Researcher: The target is a DUF6883 domain-containing protein from Thermus.

Target sequence: MALGFSPEAPEALEEALLRHTEEAEEVARRPGFLGQGLVLVLRGPLRGPRREVLLQSVWYLEEEGAAARLVTAYPWRGR

Starting antibody Fv: VH: DVQLQESGPGLVKPSQSLSLTCTVTGYSITREGLFNWIRQFPGNKLEWMGYIDYDGILVYNPSLKSRISITRDTSKNQFFLQLNSVTTEDTATYYCAIVIDGTLYWGQGTLVTVSA VL: DIVLTQSPTIMSVSPGEKVTLTCSASSSIGSNYLYWYQQKPGSSPKVWIYSASNLASGVPARFSGSGSGTSYSLTISSMEAEDAASYFCLQDANYLPTFGGGTKLELK

In silico complex, binder last:
Amino acid sequence: MALGFSPEAPEALEEALLRHTEEAEEVARRPGFLGQGLVLVLRGPLRGPRREVLLQSVWYLEEEGAAARLVTAYPWRGR
Amino acid sequence: DVQLQESGPGLVKPSQSLSLTCTVTGYSITREGLFNWIRQFPGNKLEWMGYIDYDGILVYNPSLKSRISITRDTSKNQFFLQLNSVTTEDTATYYCAIVIDGTLYWGQGTLVTVSA
Amino acid sequence: DIVLTQSPTIMSVSPGEKVTLTCSASSSIGSNYLYWYQQKPGSSPKVWIYSASNLASGVPARFSGSGSGTSYSLTISSMEAEDAASYFCLQDANYLPTFGGGTKLELK
């Protein structure tokens, strides 16, 4: 991805993802894969050093209120 | 009864794309559920590849994220797998599978061989 | 992700013998998230045990599951010919479902 993040300095990506979660809209909420846990789907900007994209990110929690873990993320085109 | 049938080419050349169709009967893919692709390598190892859900939300296995695309056609009650830039290591039996109410229903599987 | 390890890859057992299959997790998982699947040649996997210890519908009473944390097992109290199959553990505790490598159970 040509956003400008370095694999040797992962802190920048972590900060960008935190800002994404703060600015993003929750677009879905559902049970986990076999009905356990909680999956949240967020959509909003991810700002890299060089440019930003509209990102859809998927997060997993073992239960409501637990710490969230990033499952996947991809650019979202708005269609 | 829910039935799942995989279809597509059984032979794909390296560097090309693998494309499969899952045809679903007995259950609408716009109703609650997760519509998955799972593959089984020679030697029996299973790998979950990803799903599209009933609202069209995608979740992919991170190991495949750069190469995988799952789509659907709700009017035909079908969902699709595309895996790009395949190698011989992508040779496997590919299953479509549906999670409904915590239960995983499997298709019959289709063997895809990646060979020059 | 959580790695599930099953060994041995193949186990040969005589009729009537007790069978114990093991599944080890790379980190602790809740037993609610641990499943066992049975797969016969030419067929897709079928759920056999859910939440580590609960038998799926139609599974014979000779099967049982146990375990917690990083160590889980499936036991057959007395091997029957119809039990010859591959058995896989599955977890979905860490957002991404992962499978063990499987144990092929053969009738000696």

Modeller: All structures and effects here come from computation, not experiment.

Researcher: Numbering each chain sequentially, with H: for heavy, L: for light and no prefix for the target, what does methionine in place of L:Asn94 do?

Modeller: Computed binding goes up. In CDR-L3, the asparagine hydrogen-bonds to Arg69 and lies against it. Methionine keeps the packing and bonds through its backbone instead. Its flexible, nonpolar chain may suit the arginine's hydrocarbon stem. The swap is kept.

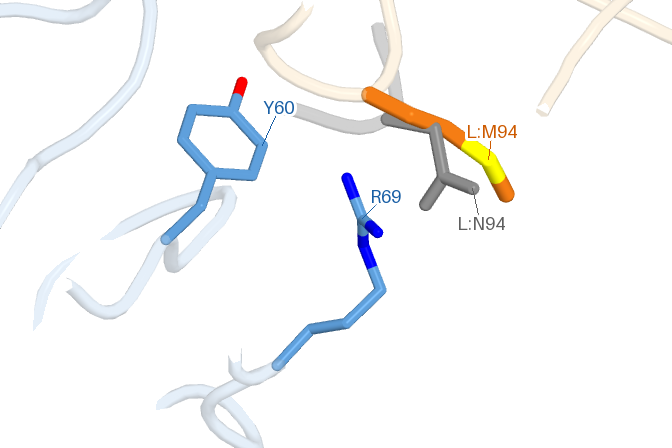
Methionine (orange) in place of L:Asn94 (gray), with target Tyr60 and Arg69 (blue). Each close-up shows one of several predicted models, with close polar atoms joined by dashes; a bond that most other predictions lack is treated as absent in the text.

Researcher: And tyrosine in place of H:Gly102?

Modeller: The calculation strongly disfavors it. This CDR-H3 glycine just grazes Leu34 and Gly35, and with tyrosine no reliable complex is predicted. There is probably too little room for a ring.

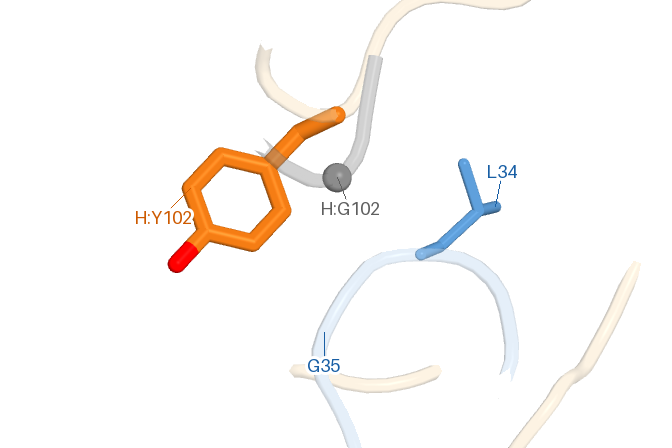
Tyrosine in place of H:Gly102, with target Leu34 and Gly35.

Researcher: What about isoleucine in place of H:Gly102?

Modeller: It is expected to hurt. Isoleucine only brushes Leu34, while hydrogen bonds from L:Asn32 to Gln36 and from L:Asp92 to the Leu34 backbone disappear. The branched side chain may nudge this target loop away from the light chain. Glycine stays.

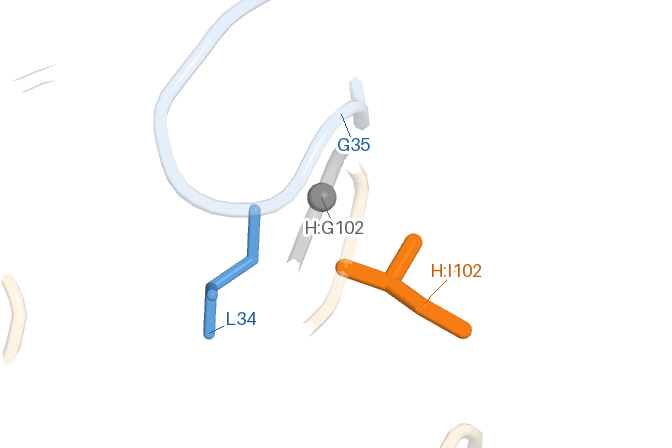
Isoleucine in place of H:Gly102, with target Leu34 and Gly35.

Researcher: Phenylalanine in place of H:Leu58?

Modeller: The modelled interaction gets stronger, so this carries forward. Both residues rest against Tyr74 and hydrogen-bond to it through the CDR-H2 backbone. An aromatic ring plausibly offers the tyrosine a broader surface.

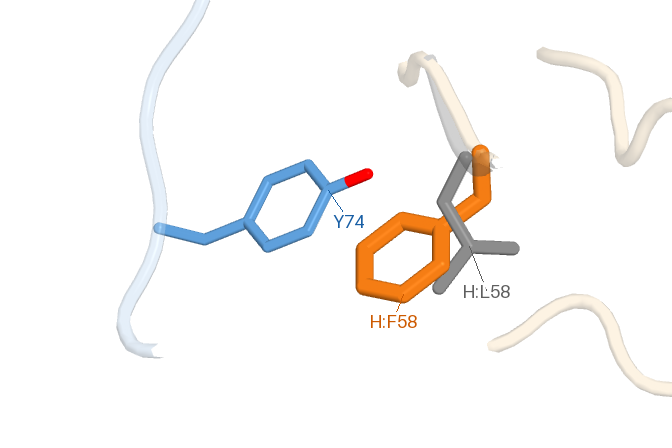
Phenylalanine in place of H:Leu58, with target Tyr74.

Researcher: How does aspartate in place of L:Tyr95 fare?

Modeller: It is favored by the calculation and joins the best design so far. The tyrosine lies against Gly32, Phe33, Val39, Tyr60 and Val71. Aspartate retains the valine contacts, forms a salt bridge with Arg30 and hydrogen-bonds to the Phe33 backbone. Arg30 changes partners, leaving H:Tyr54 and H:Asp55 and meeting H:Leu34 and H:Tyr51. The new polar pairings seem to outweigh the lost ring.

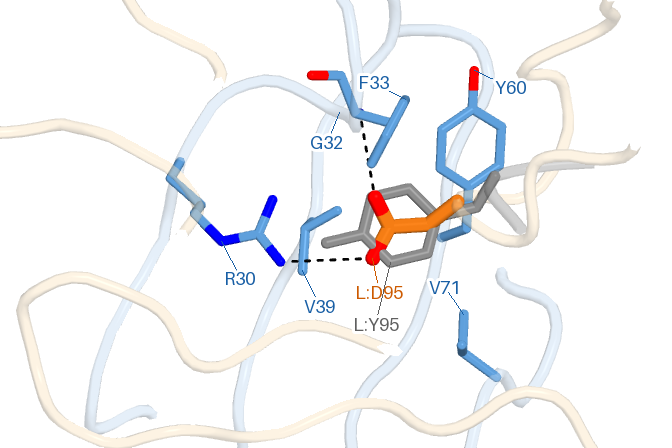
Aspartate in place of L:Tyr95, with target Arg30, Gly32, Phe33, Val39, Tyr60 and Val71.

Researcher: Serine in place of H:Gly102?

Modeller: Computed binding holds about level. Serine is apparently small enough to fit, and it adds a hydrogen bond to the Leu34 backbone, but that brings no clear gain. Glycine remains.

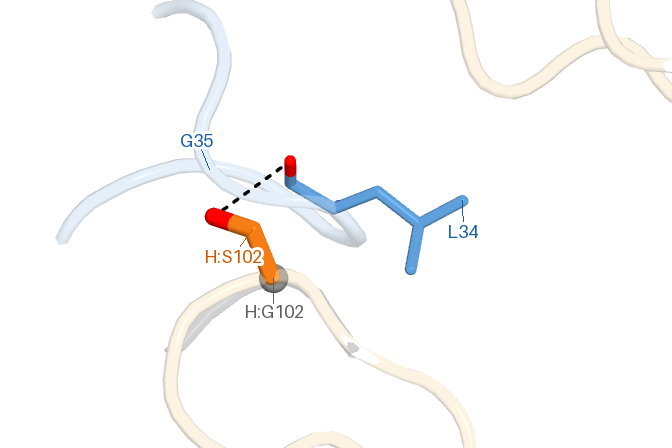
Serine in place of H:Gly102, with target Leu34 and Gly35.

Researcher: Suppose a variant has asparagine in place of H:Gly102, valine in place of L:Leu90, glycine in place of L:Asp92 and isoleucine in place of L:Pro97?

Modeller: Computed binding falls sharply, and the set is dropped. Asparagine reaches Leu34 and the Gly35 backbone, valine skims Leu34 as leucine does, and isoleucine keeps proline's contact with Phe33. But glycine gives up the aspartate's packing on Phe33 and Leu34 and its bond to the Leu34 backbone, and H:Val99 loses Leu34 too. A looser hold on that loop may be the cause, though no single swap can be blamed.

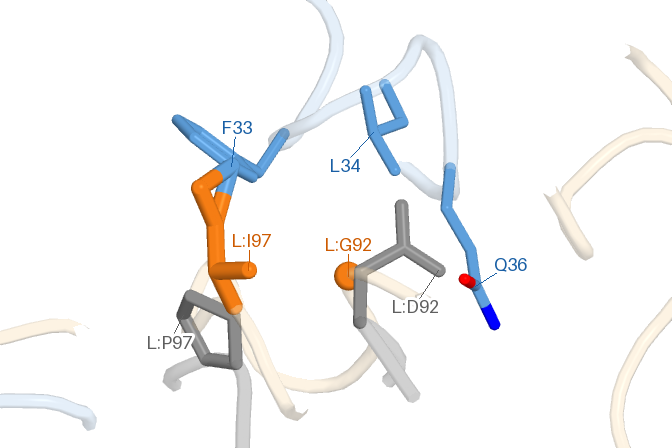
Glycine in place of L:Asp92 and isoleucine in place of L:Pro97, with target Phe33, Leu34 and Gln36.

Researcher: What about asparagine in place of H:Arg31, isoleucine in place of H:Phe58, glycine in place of L:Asn32 and asparagine in place of L:Met94?

Modeller: Together they are expected to hurt, so none is kept. H:31 has no lasting target contact either way. Isoleucine loses the backbone bond and close packing with Tyr74, and glycine holds Gln36 by its backbone alone. Asparagine at L:94 meets Tyr60 and bonds to Arg69, but undoes an earlier gain. Several of these changes could contribute.

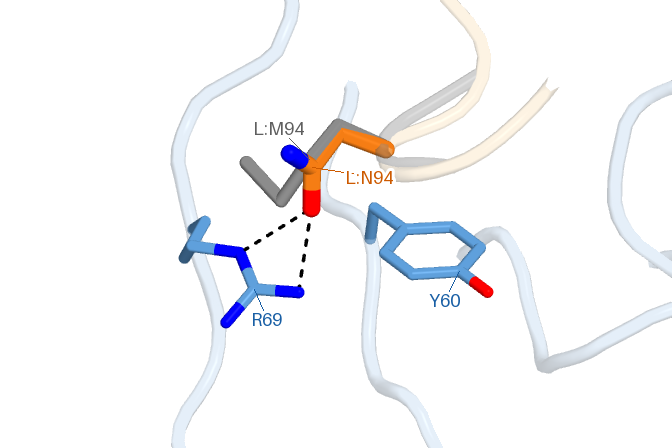
Asparagine in place of L:Met94, with target Tyr60 and Arg69.

Researcher: Phenylalanine in place of H:Val99?

Modeller: The modelled interaction gets much weaker. This CDR-H3 valine sits against Phe33 and Leu34, whereas the variant finds no convincing binding position. The ring likely overfills the space, so valine stays.

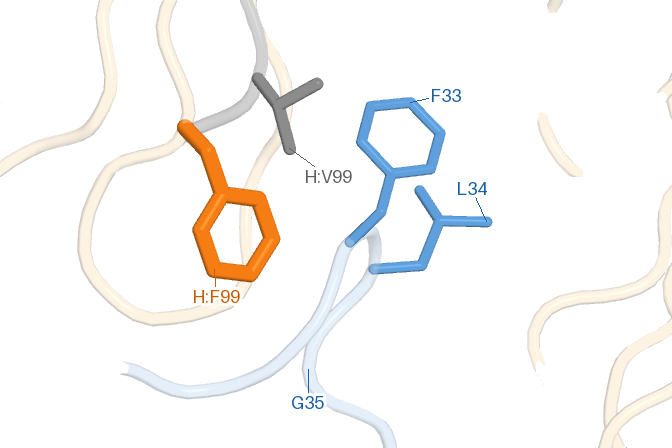
Phenylalanine in place of H:Val99, with target Phe33, Leu34 and Gly35.

Researcher: And glycine in place of H:Asp53?

Modeller: Computed binding goes down. Glycine removes the CDR-H2 aspartate's salt bridge with Arg30, and the bridge from L:Asp95 goes too. H:Asp55 pairs with the arginine instead, apparently without making up the loss. The aspartate is retained.

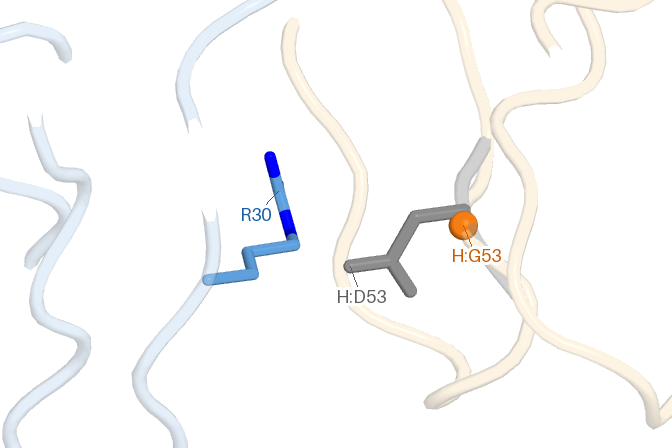
Glycine in place of H:Asp53, with target Arg30.

Researcher: Now leucine in place of H:Asp53, glutamine in place of H:Ile57, methionine in place of L:Tyr33 and glycine in place of L:Pro97?

Modeller: That variant is heavily disfavored and is set aside. The original residues pair with Arg30, cover Val41, engage Gln36 and Tyr60, and touch Phe33, respectively. With no trustworthy arrangement predicted, the new contacts are unknown. Losing the charge at H:53 is one suspect, given the glycine result.

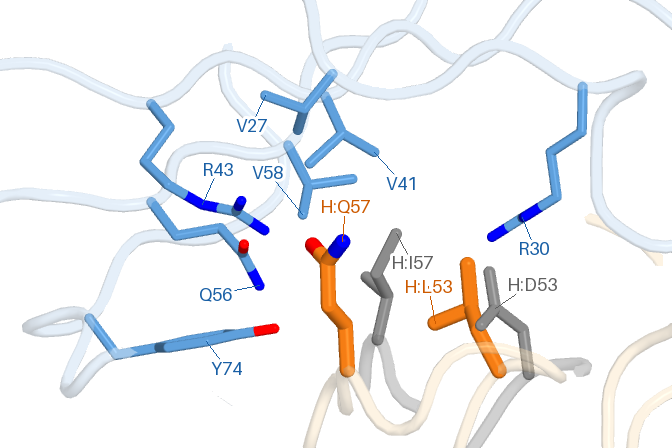
Glutamine in place of H:Ile57 and leucine in place of H:Asp53, laid onto the earlier design's pose, with nearby target residues including Arg30 and Val41.

Researcher: How about aspartate in place of H:Gly56, isoleucine in place of H:Val59, serine in place of H:Gly102 and isoleucine in place of L:Pro97?

Modeller: The combination is expected to help, and all of it carries forward. Isoleucine at H:59 extends valine's contact with Val71 to Val58, as suits a longer nonpolar side chain. Serine touches Leu34 and bonds to its backbone, L:Ile97 stays on Phe33, and H:56 remains without a stable target contact. Serine alone made little difference earlier, but this variant cannot apportion the credit.

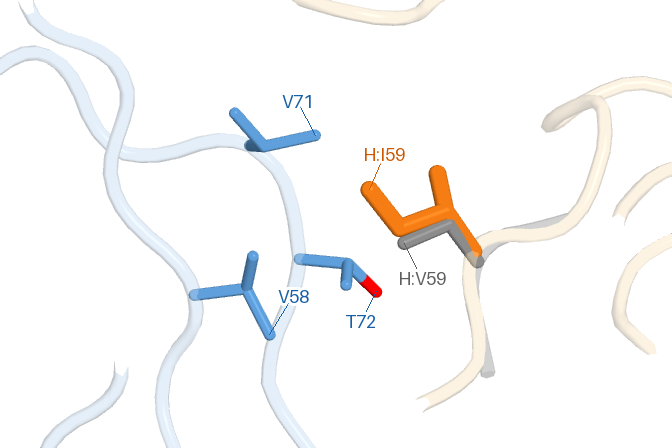
Isoleucine in place of H:Val59, with target Val58, Val71 and Thr72.

Researcher: What happens with asparagine in place of H:Asp53, glycine in place of H:Ser102, leucine in place of L:Met94 and proline in place of L:Asp95?

Modeller: Computed binding drops steeply, so the set is rejected. Both aspartates that pair with Arg30 are removed, along with the serine's bond to Leu34 and the methionine that lies on Tyr60 and Arg69. No dependable structure emerges. The missing charges are a plausible cause, though they aren't isolated here.

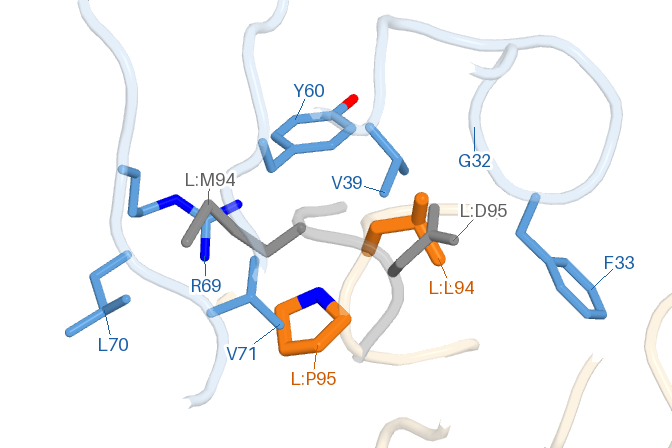
Proline in place of L:Asp95 and leucine in place of L:Met94, with nearby target residues including Phe33, Tyr60 and Arg69.

Researcher: Serine in place of L:Gly30?

Modeller: The calculation is roughly indifferent, and glycine stays. Neither residue settles against the target from this spot in CDR-L1. Hydrogen bonds from L:Asn32 and L:Tyr35 to Gln36 vanish, and the contacts don't explain why that costs so little.

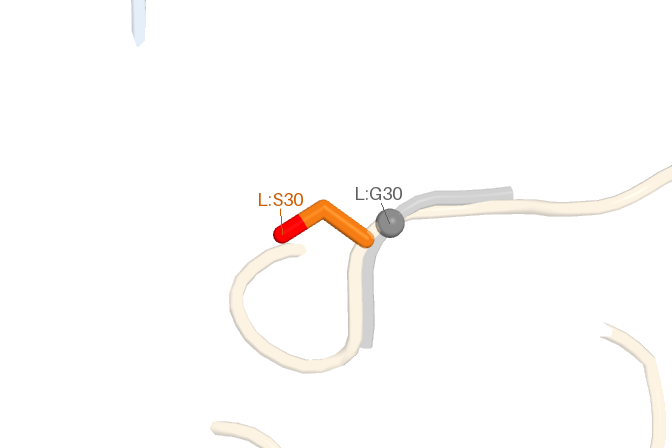
Serine in place of L:Gly30, with no target residue close enough to be drawn.

Researcher: Valine in place of H:Ile57?

Modeller: The modelled interaction is essentially unchanged. Both side chains rest on Val41, so the extra carbon seems to add little. Isoleucine is left as it is.

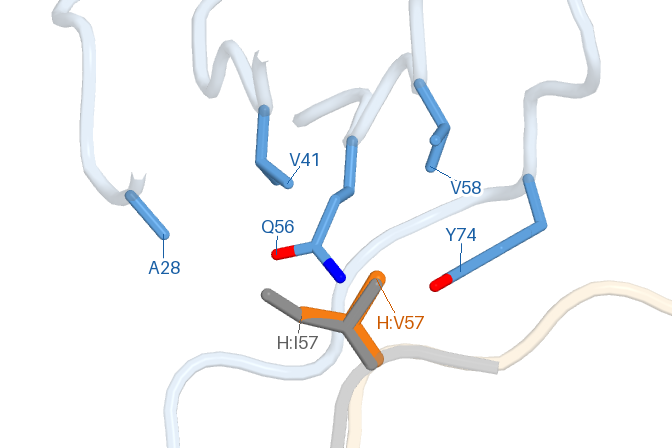
Valine in place of H:Ile57, with target Val41 and its neighbours Ala28, Gln56, Val58 and Tyr74.

Researcher: And proline in place of L:Ile97?

Modeller: This reversal is disfavored. Either residue touches Phe33, but with proline, L:Asp95 loses its salt bridge to Arg30 and H:Asp53 no longer packs against that arginine. Isoleucine may help position CDR-L3 in this design, although earlier designs form the bridge with proline present.

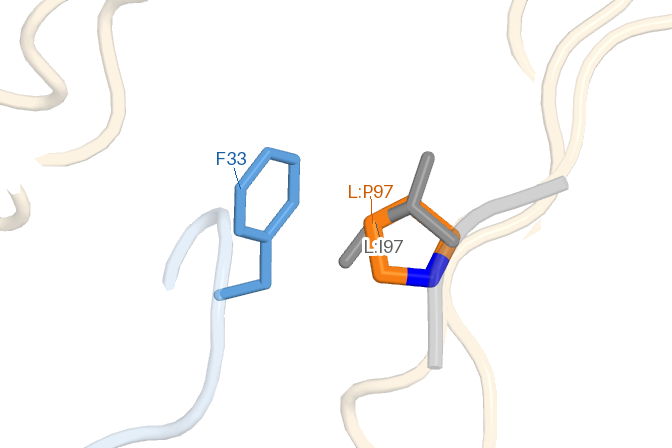
Proline in place of L:Ile97, with target Phe33.

Researcher: Which design comes out best overall?

Modeller: The one carrying H:Asp56, H:Phe58, H:Ile59, H:Ser102, L:Met94, L:Asp95 and L:Ile97. Its predicted binding is far stronger than the starting design's, and its interface is modelled with confidence.

Final sequences: VH: DVQLQESGPGLVKPSQSLSLTCTVTGYSITREGLFNWIRQFPGNKLEWMGYIDYDDIFIYNPSLKSRISITRDTSKNQFFLQLNSVTTEDTATYYCAIVIDSTLYWGQGTLVTVSA VL: DIVLTQSPTIMSVSPGEKVTLTCSASSSIGSNYLYWYQQKPGSSPKVWIYSASNLASGVPARFSGSGSGTSYSLTISSMEAEDAASYFCLQDAMDLITFGGGTKLELK

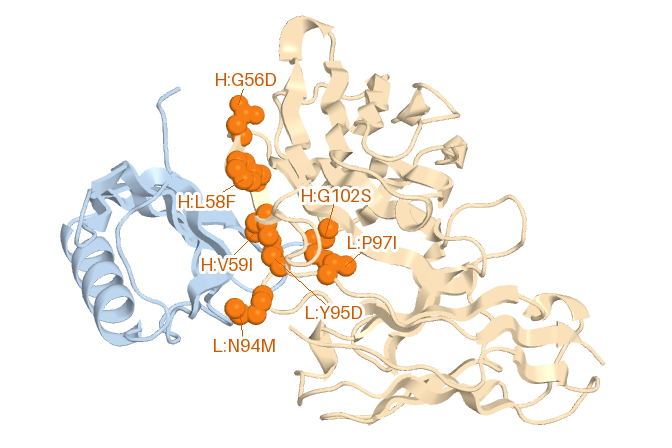
The whole final complex, with the target pale blue, the binder pale orange and side chains that differ from the start as orange spheres.

Researcher: So what does this target want from a binder?

Modeller: The predictions favor aspartates at H:53 and L:95 to pair with Arg30. Around the loop bearing Phe33 and Leu34, they favor a close fit: valine at H:99, isoleucine at L:97, and glycine or serine at H:102. On the target's strands, they favor an aromatic ring at H:58 for Tyr74, methionine at L:94 for Arg69 and Tyr60, and isoleucine or valine at H:57 for Val41. H:Ile59 covers Val58 and Val71, though its benefit is never isolated. They argue against bulky side chains at H:99 and H:102, and against removing the negative charges beside Arg30.